# Editing an antibody Fv against the molybdopterin synthase sulfur carrier subunit

This site on the bacterial molybdopterin synthase sulfur carrier subunit posed a mixed chemical problem. Exposed hydrophobic side chains lay between long, basic ones, next to a glycine-rich tail that offered mostly backbone. One Fv had to face all three kinds of surface.

Target sequence: MKLRVLLFAQCSDIVGSRKVDLDLPDGSTVQDLMDHFSAKYPPMKKLDRSIMLSVNQEYVEREQLLKDGDEVAVITPVSGG

Starting Fv: VH: QVQLQESGPGLVKPSETLSLTCTVSGFSVENEELHWVRQAPGKGLEWLGVILSENIALYNTPFTSRLTISVDTSKNQFSLKLSSVTAADTAVYYCARVDEEDGYHWGQGTLVTVSS VL: EIVLTQSPDFQSVTPKEKVTITCRASQSVDDNLHWYQQKPDQSPKLLIKHASTLESGIPSRFSGSGSGTDFTLTINSLEAEDAATYYCQQSEIYPLTFGQGTKLEIK

In silico complex, binder last:
């Protein structure tokens, strides 16, 4: 299934983009998406508990199933003052 | 160079909607992380929320049902609406932009009083 | 939500003395803890960012230390103009939160 991922703050810096297209197996969850990013971009692991996630502009739990065409926002605070 | 300025009515009646606008210069509001913070008289600072893009905002838990933050890119402004206000919503309201290197750029604040 | 608890709430202090203010987080904020000074009728002013980095233009008598859950703001030789309310603020997890504030007065 194809997903659009929007990345904010430190997540966008680590990945090098504010938007990423991602393919995951059918039946993948939001947590599976996070595991993908943590494996591909190890610094993401340090942010895991700071990250909030939305699917199609609604905040979700990590166990939520993803569907083809979903837009997932990966959100963390700006680490500034 | 970067400047933020709050504007709106200084007096709002109970049960009505408090509306504020932040006018910015030195940057575009498009795709910026823009915050509202308030401070009741004699009290501490309270984070209200942030807008991350036109359709993505986060609100502090007590305000999720009453607060809307929005952006108007054509006017280079962002705004706050707080519905069903009471005297407890009397405060100085600040808008702010957070920068990774320079921290918060704060507006000067505007006092909003909720009273009959 | 991360609760920040400052101590003390209020302190009356003699000039040139050392002042210590603490901030305790309910869970780890790593080094994403910042200190602000606020004088009456003014916006908050950043003093210390990331626990220990002094902001440009802030006097060297101010310093910060700590990581994780326990943080300290120190004023090594208090000046009269340091009479203000001081806040810690965390940026580790949304919602962003502030400590309740510490008011310093000069004797």
């Amino acid at each position: 299934m194809k997903l659009r991922v929007l990345l904010f703050a430190q997540c966008s810096d680590i990945v090098g983009s504010r938007k990423v297209d991602l393919d995951l197996p059918d039946g993948s969850t939001v947590q599976d998406l996070m595991d993908h990013f943590s494996a591909k971009y190890p610094p993401m692991k340090k942010l895991d508990r700071s990250i909030m996630l939305s699917v199609n502009q609604e905040y979700v739990e990590r166990e939520q199933l993803l569907k083809d065409g979903d837009e997932v926002a990966v959100i963390t605070p700006v680490s500034g003052g | 160079q970067v400047q933020l300025q709050e504007s709106g009515p200084g007096l709002v009646k109970p049960s009505e909607t408090l509306s504020l606008t932040c006018t910015v210069s030195g940057f575009s509001v498009e795709n910026e992380e823009l915050h509202w913070v308030r401070q009741a008289p004699g009290k501490g600072l309270e984070w209200l929320g942030v807008i991350l893009s036109e359709n993505i905002a986060l609100y502090n838990t007590p305000f999720t049902s009453r607060l809307t933050i929005s952006v108007d890119t054509s006017k280079n402004q962002f705004s706050l609406k707080l519905s069903s206000v009471t005297a407890a919503d009397t405060a100085v309201y600040y808008c702010a932009r957070v920068d990774e290197e320079d921290g918060y750029h704060w507006g000067q604040g505007t006092l909003v009083t909720v009273s009959s | 939500e991360i609760v920040l608890t400052q101590s003390p709430d209020f302190q009356s202090v003699t000039p040139k003395e050392k002042v210590t203010i603490t901030c305790r987080a309910s869970q780890s904020v790593d080094d994403n803890l910042h200190w602000y000074q606020q004088k009456p009728d003014q916006s908050p002013k950043l003093l210390i960012k990331h626990a220990s980095t002094l902001e440009s233009g802030i006097p060297s008598r101010f310093s910060g230390s700590g990581s994780g859950t326990d943080f300290t703001l120190t004023i090594n030789s208090l000046e009269a103009e340091d009479a203000a309310t001081y806040y810690c603020q965390q940026s580790e997890i949304y919602p962003l939160t502030f400590g309740q504030g510490t008011k310093l007065e000069i004797k």

All structures and outcomes here were computed predictions, and no binding was measured. Binder residues are marked VH or VL, unmarked residues are the target's, and numbering is sequential along each chain. Each step was compared with the template, the best design up to that point.

## Step 1: VH S53D/E54F

VH S53D/E54F improved predicted binding and became the template. Neither CDR-H2 position had previously held a steady contact. VH D53 now lay against F8 and formed a salt bridge with R18, while VH F54 covered L6, F8 and R18. An acid beside an aromatic ring plausibly suited this patch, where a positive charge bordered nonpolar surface.

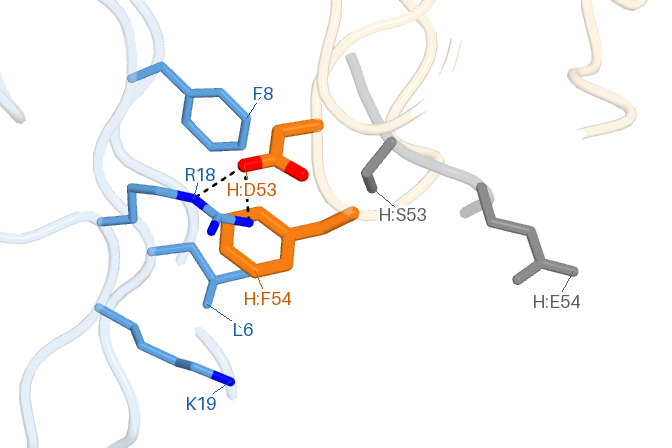
VH S53D/E54F near L6, F8, R18 and K19, with the old binder laid onto the new pose, old side chains gray, new ones orange and target residues blue. In every panel, a dashed line is a polar contact in that particular model; the text goes by what most predictions agree on, which may be fewer bonds.

## Step 2: VH I56V and VL S28N/E92D

VH I56V with VL S28N/E92D scored above the template and was carried forward. VH V56 still touched F8, while VL N28 gave up a backbone hydrogen bond to R49. In CDR-L3, the shorter VL D92 kept the R49 salt bridge and hydrogen-bonded to S50, and VL D30 gained its own bridge to R49. Better charge pairing may have helped, though no edit was tested alone.

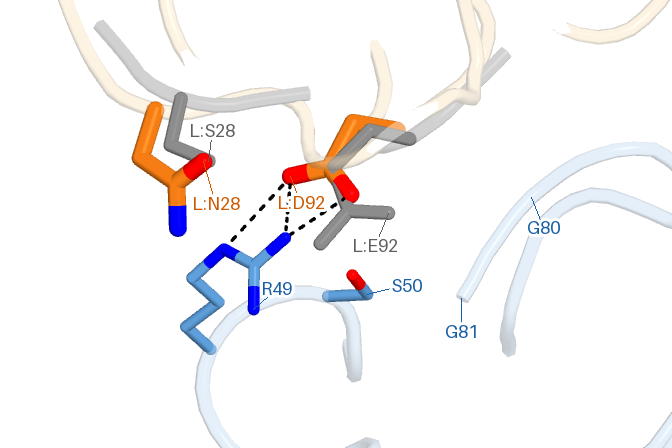
VL S28N/E92D beside R49, S50, G80 and G81.

## Step 3: VH N31T/D53N/Y104L

VH N31T/D53N/Y104L ranked far worse, and the Fv could not be placed reliably. In the template, VH N31 had only grazed R18, but VH D53 had paired with its charge and VH Y104 had hydrogen-bonded to S79. Removing the acid and the hydroxyl together may have cost those interactions.

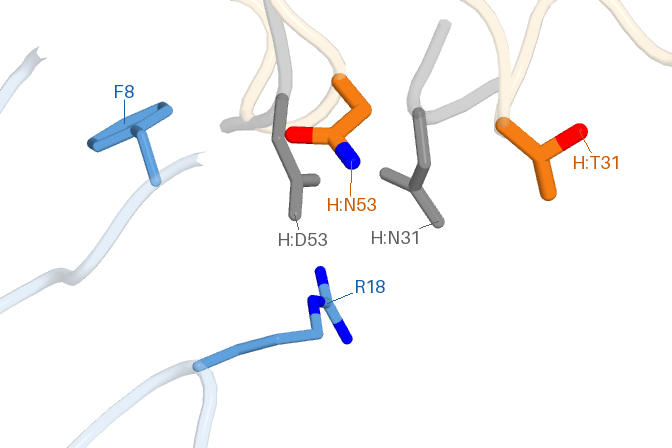
VH N31T/D53N laid onto the template's pose near F8 and R18.

## Step 4: VH D53S/V56I and VL D92E

Restoring starting residues through VH D53S/V56I and VL D92E reduced predicted binding. VH I56 still met F8, and VL E92 still engaged R49 and S50. VH S53 offered R18 a hydrogen bond in place of a salt bridge, a possible weakness, although VL contacts with S79 and G80 also disappeared.

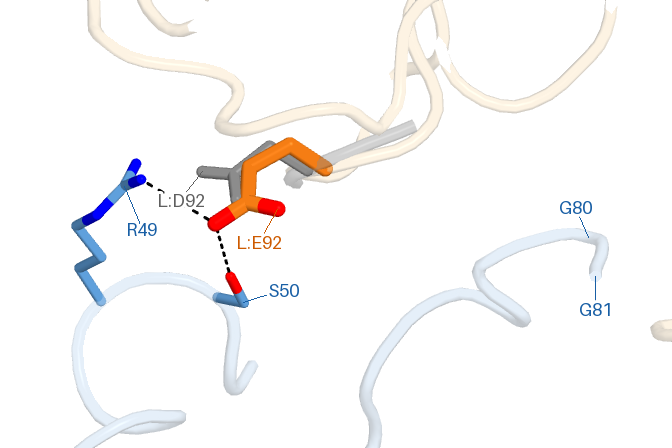
VL D92E with R49, S50, G80 and G81.

## Step 5: VH A57Q and VL H50S

With VH A57Q and VL H50S, predicted binding was essentially unchanged, so the template stayed. VH position 57 bonded to Y59 through its backbone, which probably explained its tolerance of a longer side chain. In CDR-L2, VL S50 lost the histidine's contact with S79, perhaps offset by VL H34 reaching G80 and G81.

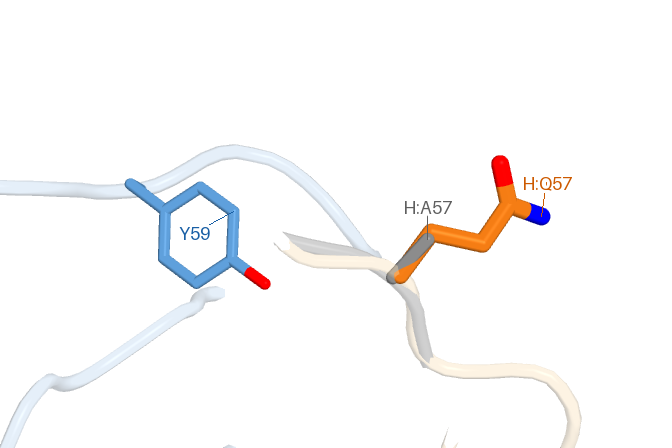
VH A57Q next to Y59.

## Step 6: VL D30E/N32D

VL D30E/N32D scored far below the template and gave no trustworthy pose. These CDR-L1 positions had supplied a salt bridge to R49 and a contact with G80. Lengthening one acid could have spoiled its geometry, and adding another beside the uncharged glycine could have carried a desolvation cost.

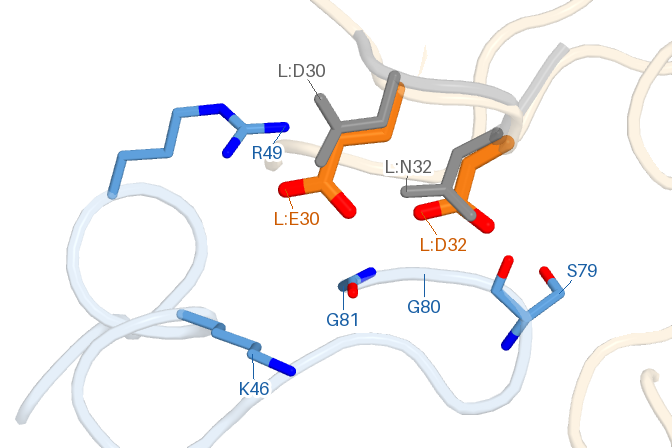
VL D30E/N32D laid onto the template's pose near K46, R49 and S79 to G81.

## Step 7: VH F54H/L58V/V98T

VH F54H/L58V/V98T sharply reduced predicted binding, leaving the Fv's position uncertain. VH F54 had covered L6, F8 and R18, VH L58 had rested on M52 and Y59, and VH V98 had met V78. Each replacement was smaller or more polar, so together they probably eroded hydrophobic contact.

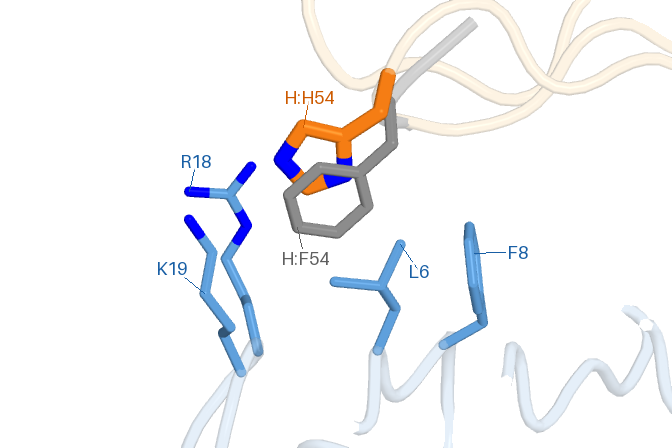
VH F54H laid onto the template's pose beside L6, F8, R18 and K19.

## Step 8: VH N31Q and VL V29K/D92W

VH N31Q with VL V29K/D92W was predicted to destabilize the complex strongly. VH Q31 reached R18, but VL K29 found no steady partner. VL W92 lost the aspartate's bonds to R49 and S50, and the VL D30 salt bridge went too. Leaving R49 without its acids was a likely cost.

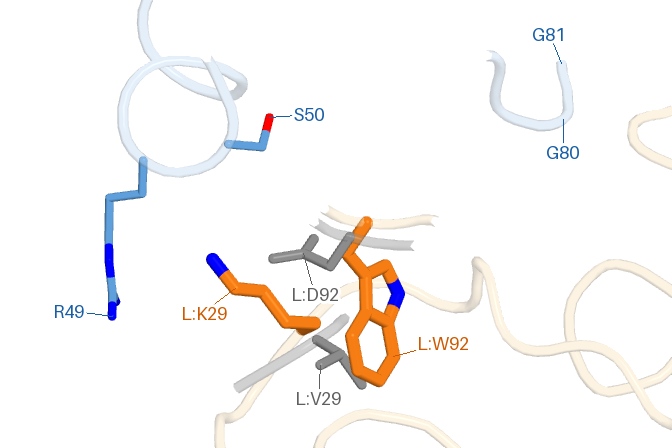
VL V29K/D92W near R49, S50, G80 and G81.

## Step 9: VH F54D and VL D30Q/I93H

VH F54D with VL D30Q/I93H ranked far worse. VH D54 traded the ring's contacts with L6, F8 and R18 for a salt bridge to K19, and neutral VL Q30 only brushed R49. VL H93 stayed against S50 and added a hydrogen bond to the R49 backbone. The new polar contacts apparently did not repay the losses.

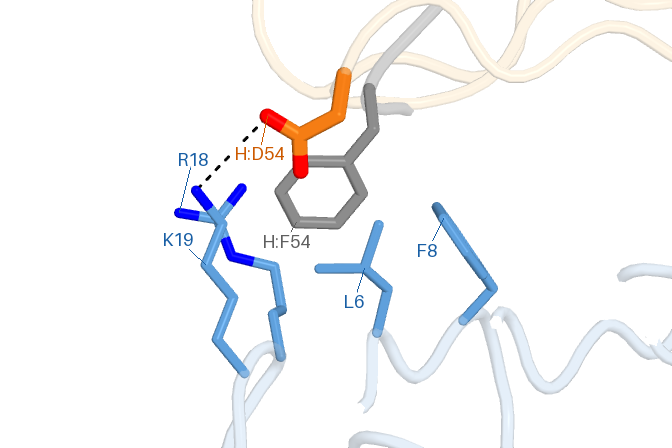
VH F54D among L6, F8, R18 and K19.

## Step 10: VL N28S/D92G/Y94F

Predicted binding fell steeply with VL N28S/D92G/Y94F, and the pose shifted. VL position 28 remained marginal, while VL G92 lost the bonds to R49 and S50. The ring at VL position 94, now without its hydroxyl, moved from I75 and P77 to M52. Either CDR-L3 edit could have unseated the loop.

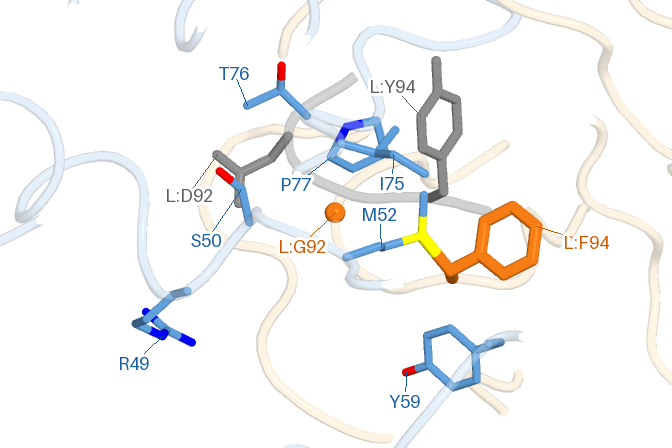
VL D92G/Y94F with R49, S50, M52, Y59 and I75 to P77.

## Step 11: VH V98F/E101D and VL S91R

VH V98F/E101D with VL S91R scored far above the template and replaced it. VL R91 hydrogen-bonded to the P77 backbone, whereas the serine had bonded to S79. In CDR-H3, VH F98 left V78 and only skimmed S79, and VH position 101 still had no steady contact. V78 now lay against VL N32 instead of VH, and VL Y94 gained T76. Arginine's long reach may have suited the tail's exposed carbonyls, but the contacts did not explain so large a gain.

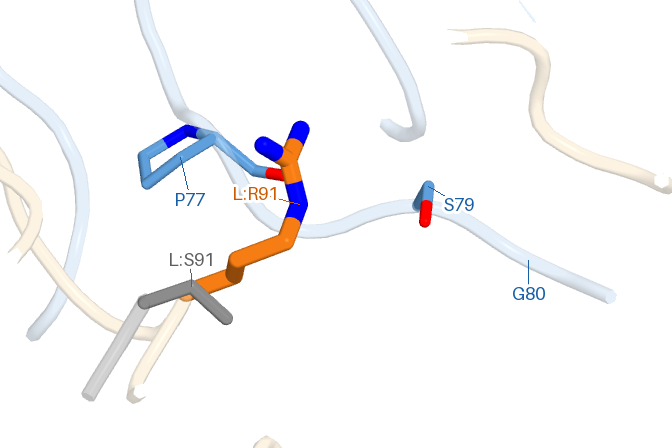
VL S91R beside P77, S79 and G80.

## Step 12: VH F54E and VL N28S

VH F54E with VL N28S ranked worse. VL S28 kept the backbone hydrogen bond to R49 seen in this template. VH E54, however, lost the ring's hold on L6, F8, R18 and K19, and the neighboring VH D53 salt bridge broke. The ring may therefore have helped position that acid.

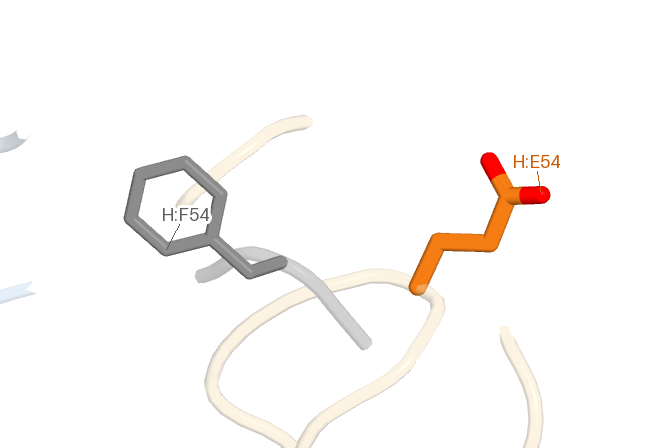
VH F54E, with the old binder laid onto the new pose and no target residue close enough to draw.

## Step 13: VH A57K and VL Y94E

VH A57K with VL Y94E greatly reduced predicted binding, and no dependable pose emerged. VL Y94 had lain across M52, I75, T76 and P77, a largely nonpolar surface likely to disfavor a carboxylate. VH A57 had bonded to Y59 through its backbone, but harm from the lysine could not be excluded.

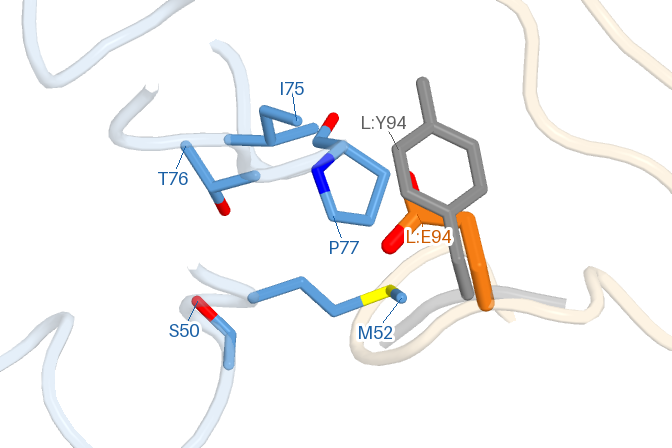
VL Y94E laid onto the template's pose near S50, M52 and I75 to P77.

## Step 14: VH L58Y and VL L96N

VH L58Y with VL L96N scored far below the template, without a reliable model of the complex. VH L58 had fitted against M52 and Y59, and VL L96 against P77. Tyrosine may have crowded the first site, while asparagine was probably too polar for the proline ring.

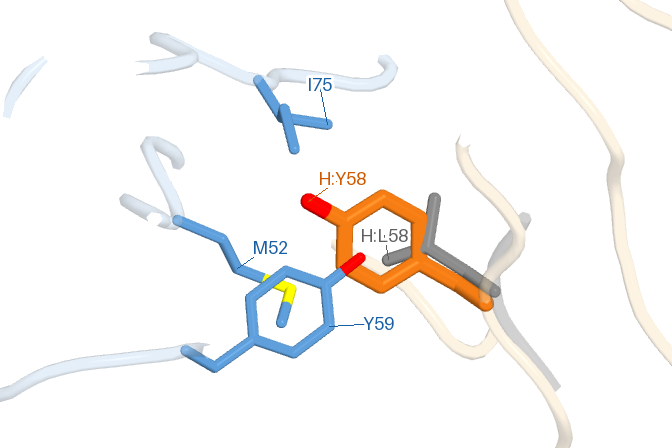
VH L58Y laid onto the template's pose beside M52, Y59 and I75.

## Step 15: VH E100Y and VL D92E

VH E100Y with VL D92E was predicted to destabilize the complex. VH Y100 removed a negative charge near D13, kept contact with S79 and added G80, while VL E92 retained the R49 salt bridge. These contacts did not account for the decline, although glutamate at VL position 92 had also been in the poorer design in steps 2 and 4.

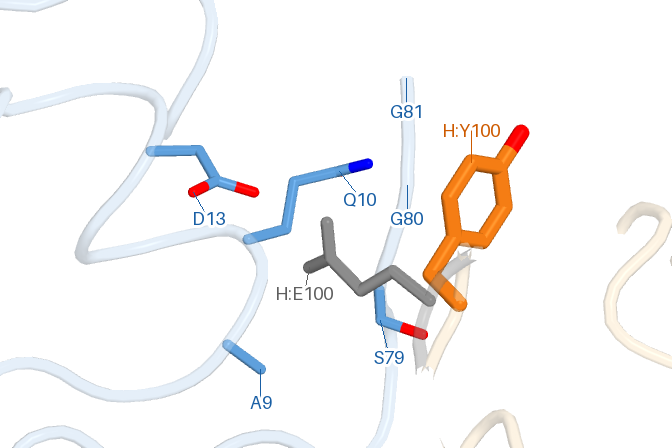
VH E100Y near A9, Q10, D13 and S79 to G81.

## Step 16: VH L52F and VL D30N

VH L52F with VL D30N ranked far worse. VH F52 kept F8 and reached I75, but VH D53 came away from F8. VL N30, similar in shape to aspartate but neutral, lost the R49 salt bridge. The missing charge, crowding in CDR-H2, or both could have been responsible.

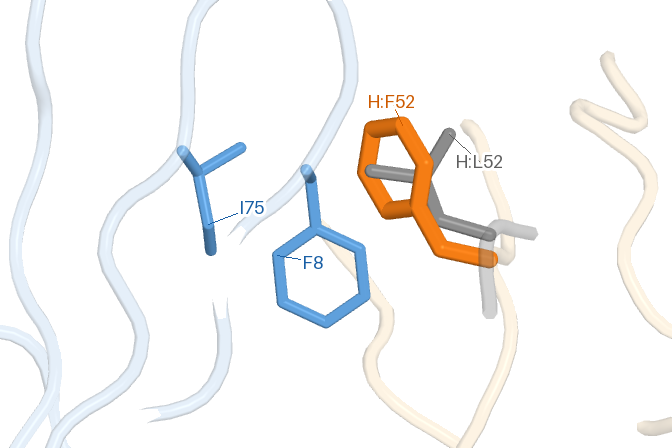
VH L52F next to F8 and I75.

## The resulting design and what the target favored

The best design came from step 11 and ranked far better than the start, with a confidently predicted interface. It carried VH S53D/E54F/I56V/V98F/E101D and VL S28N/S91R/E92D.

Final Fv: VH: QVQLQESGPGLVKPSETLSLTCTVSGFSVENEELHWVRQAPGKGLEWLGVILDFNVALYNTPFTSRLTISVDTSKNQFSLKLSSVTAADTAVYYCARFDEDDGYHWGQGTLVTVSS VL: EIVLTQSPDFQSVTPKEKVTITCRASQNVDDNLHWYQQKPDQSPKLLIKHASTLESGIPSRFSGSGSGTDFTLTINSLEAEDAATYYCQQRDIYPLTFGQGTKLEIK

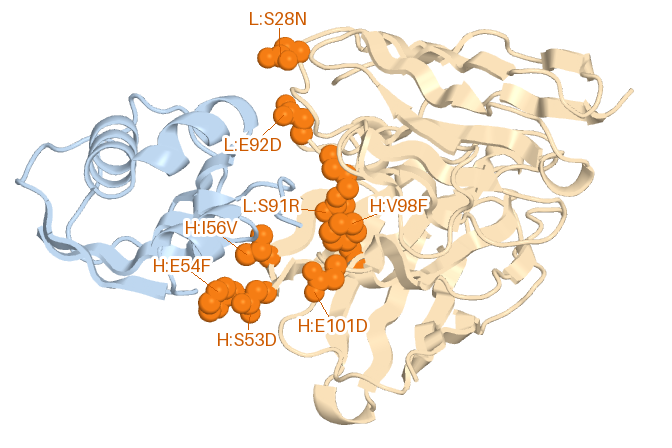
The whole final complex, with the target pale blue, the binder pale orange and side chains that differ from the start as orange spheres.

Because every step combined edits, preferences at single positions remained inferences. In CDR-H2, the predictions favored aromatic VH F54 over L6 and F8, acidic VH D53 beside R18, and aliphatic VH L52, V56 and L58 against F8, M52 and Y59. At R49 they favored short acids, VL D30 and D92. Toward the tail they favored the ring of VL Y94 and nonpolar VL L96 around P77, with VL R91, introduced alongside VH F98 and D101, donating a hydrogen bond to the target backbone.

The predictions argued against neutralizing the acids facing R18 and R49, lengthening those at R49, putting polar or charged residues in place of VH F54, VL Y94 or VL L96, and resizing VH L58. They favored continuous nonpolar cover over the target's strands, with aspartates meeting the arginines at its edges.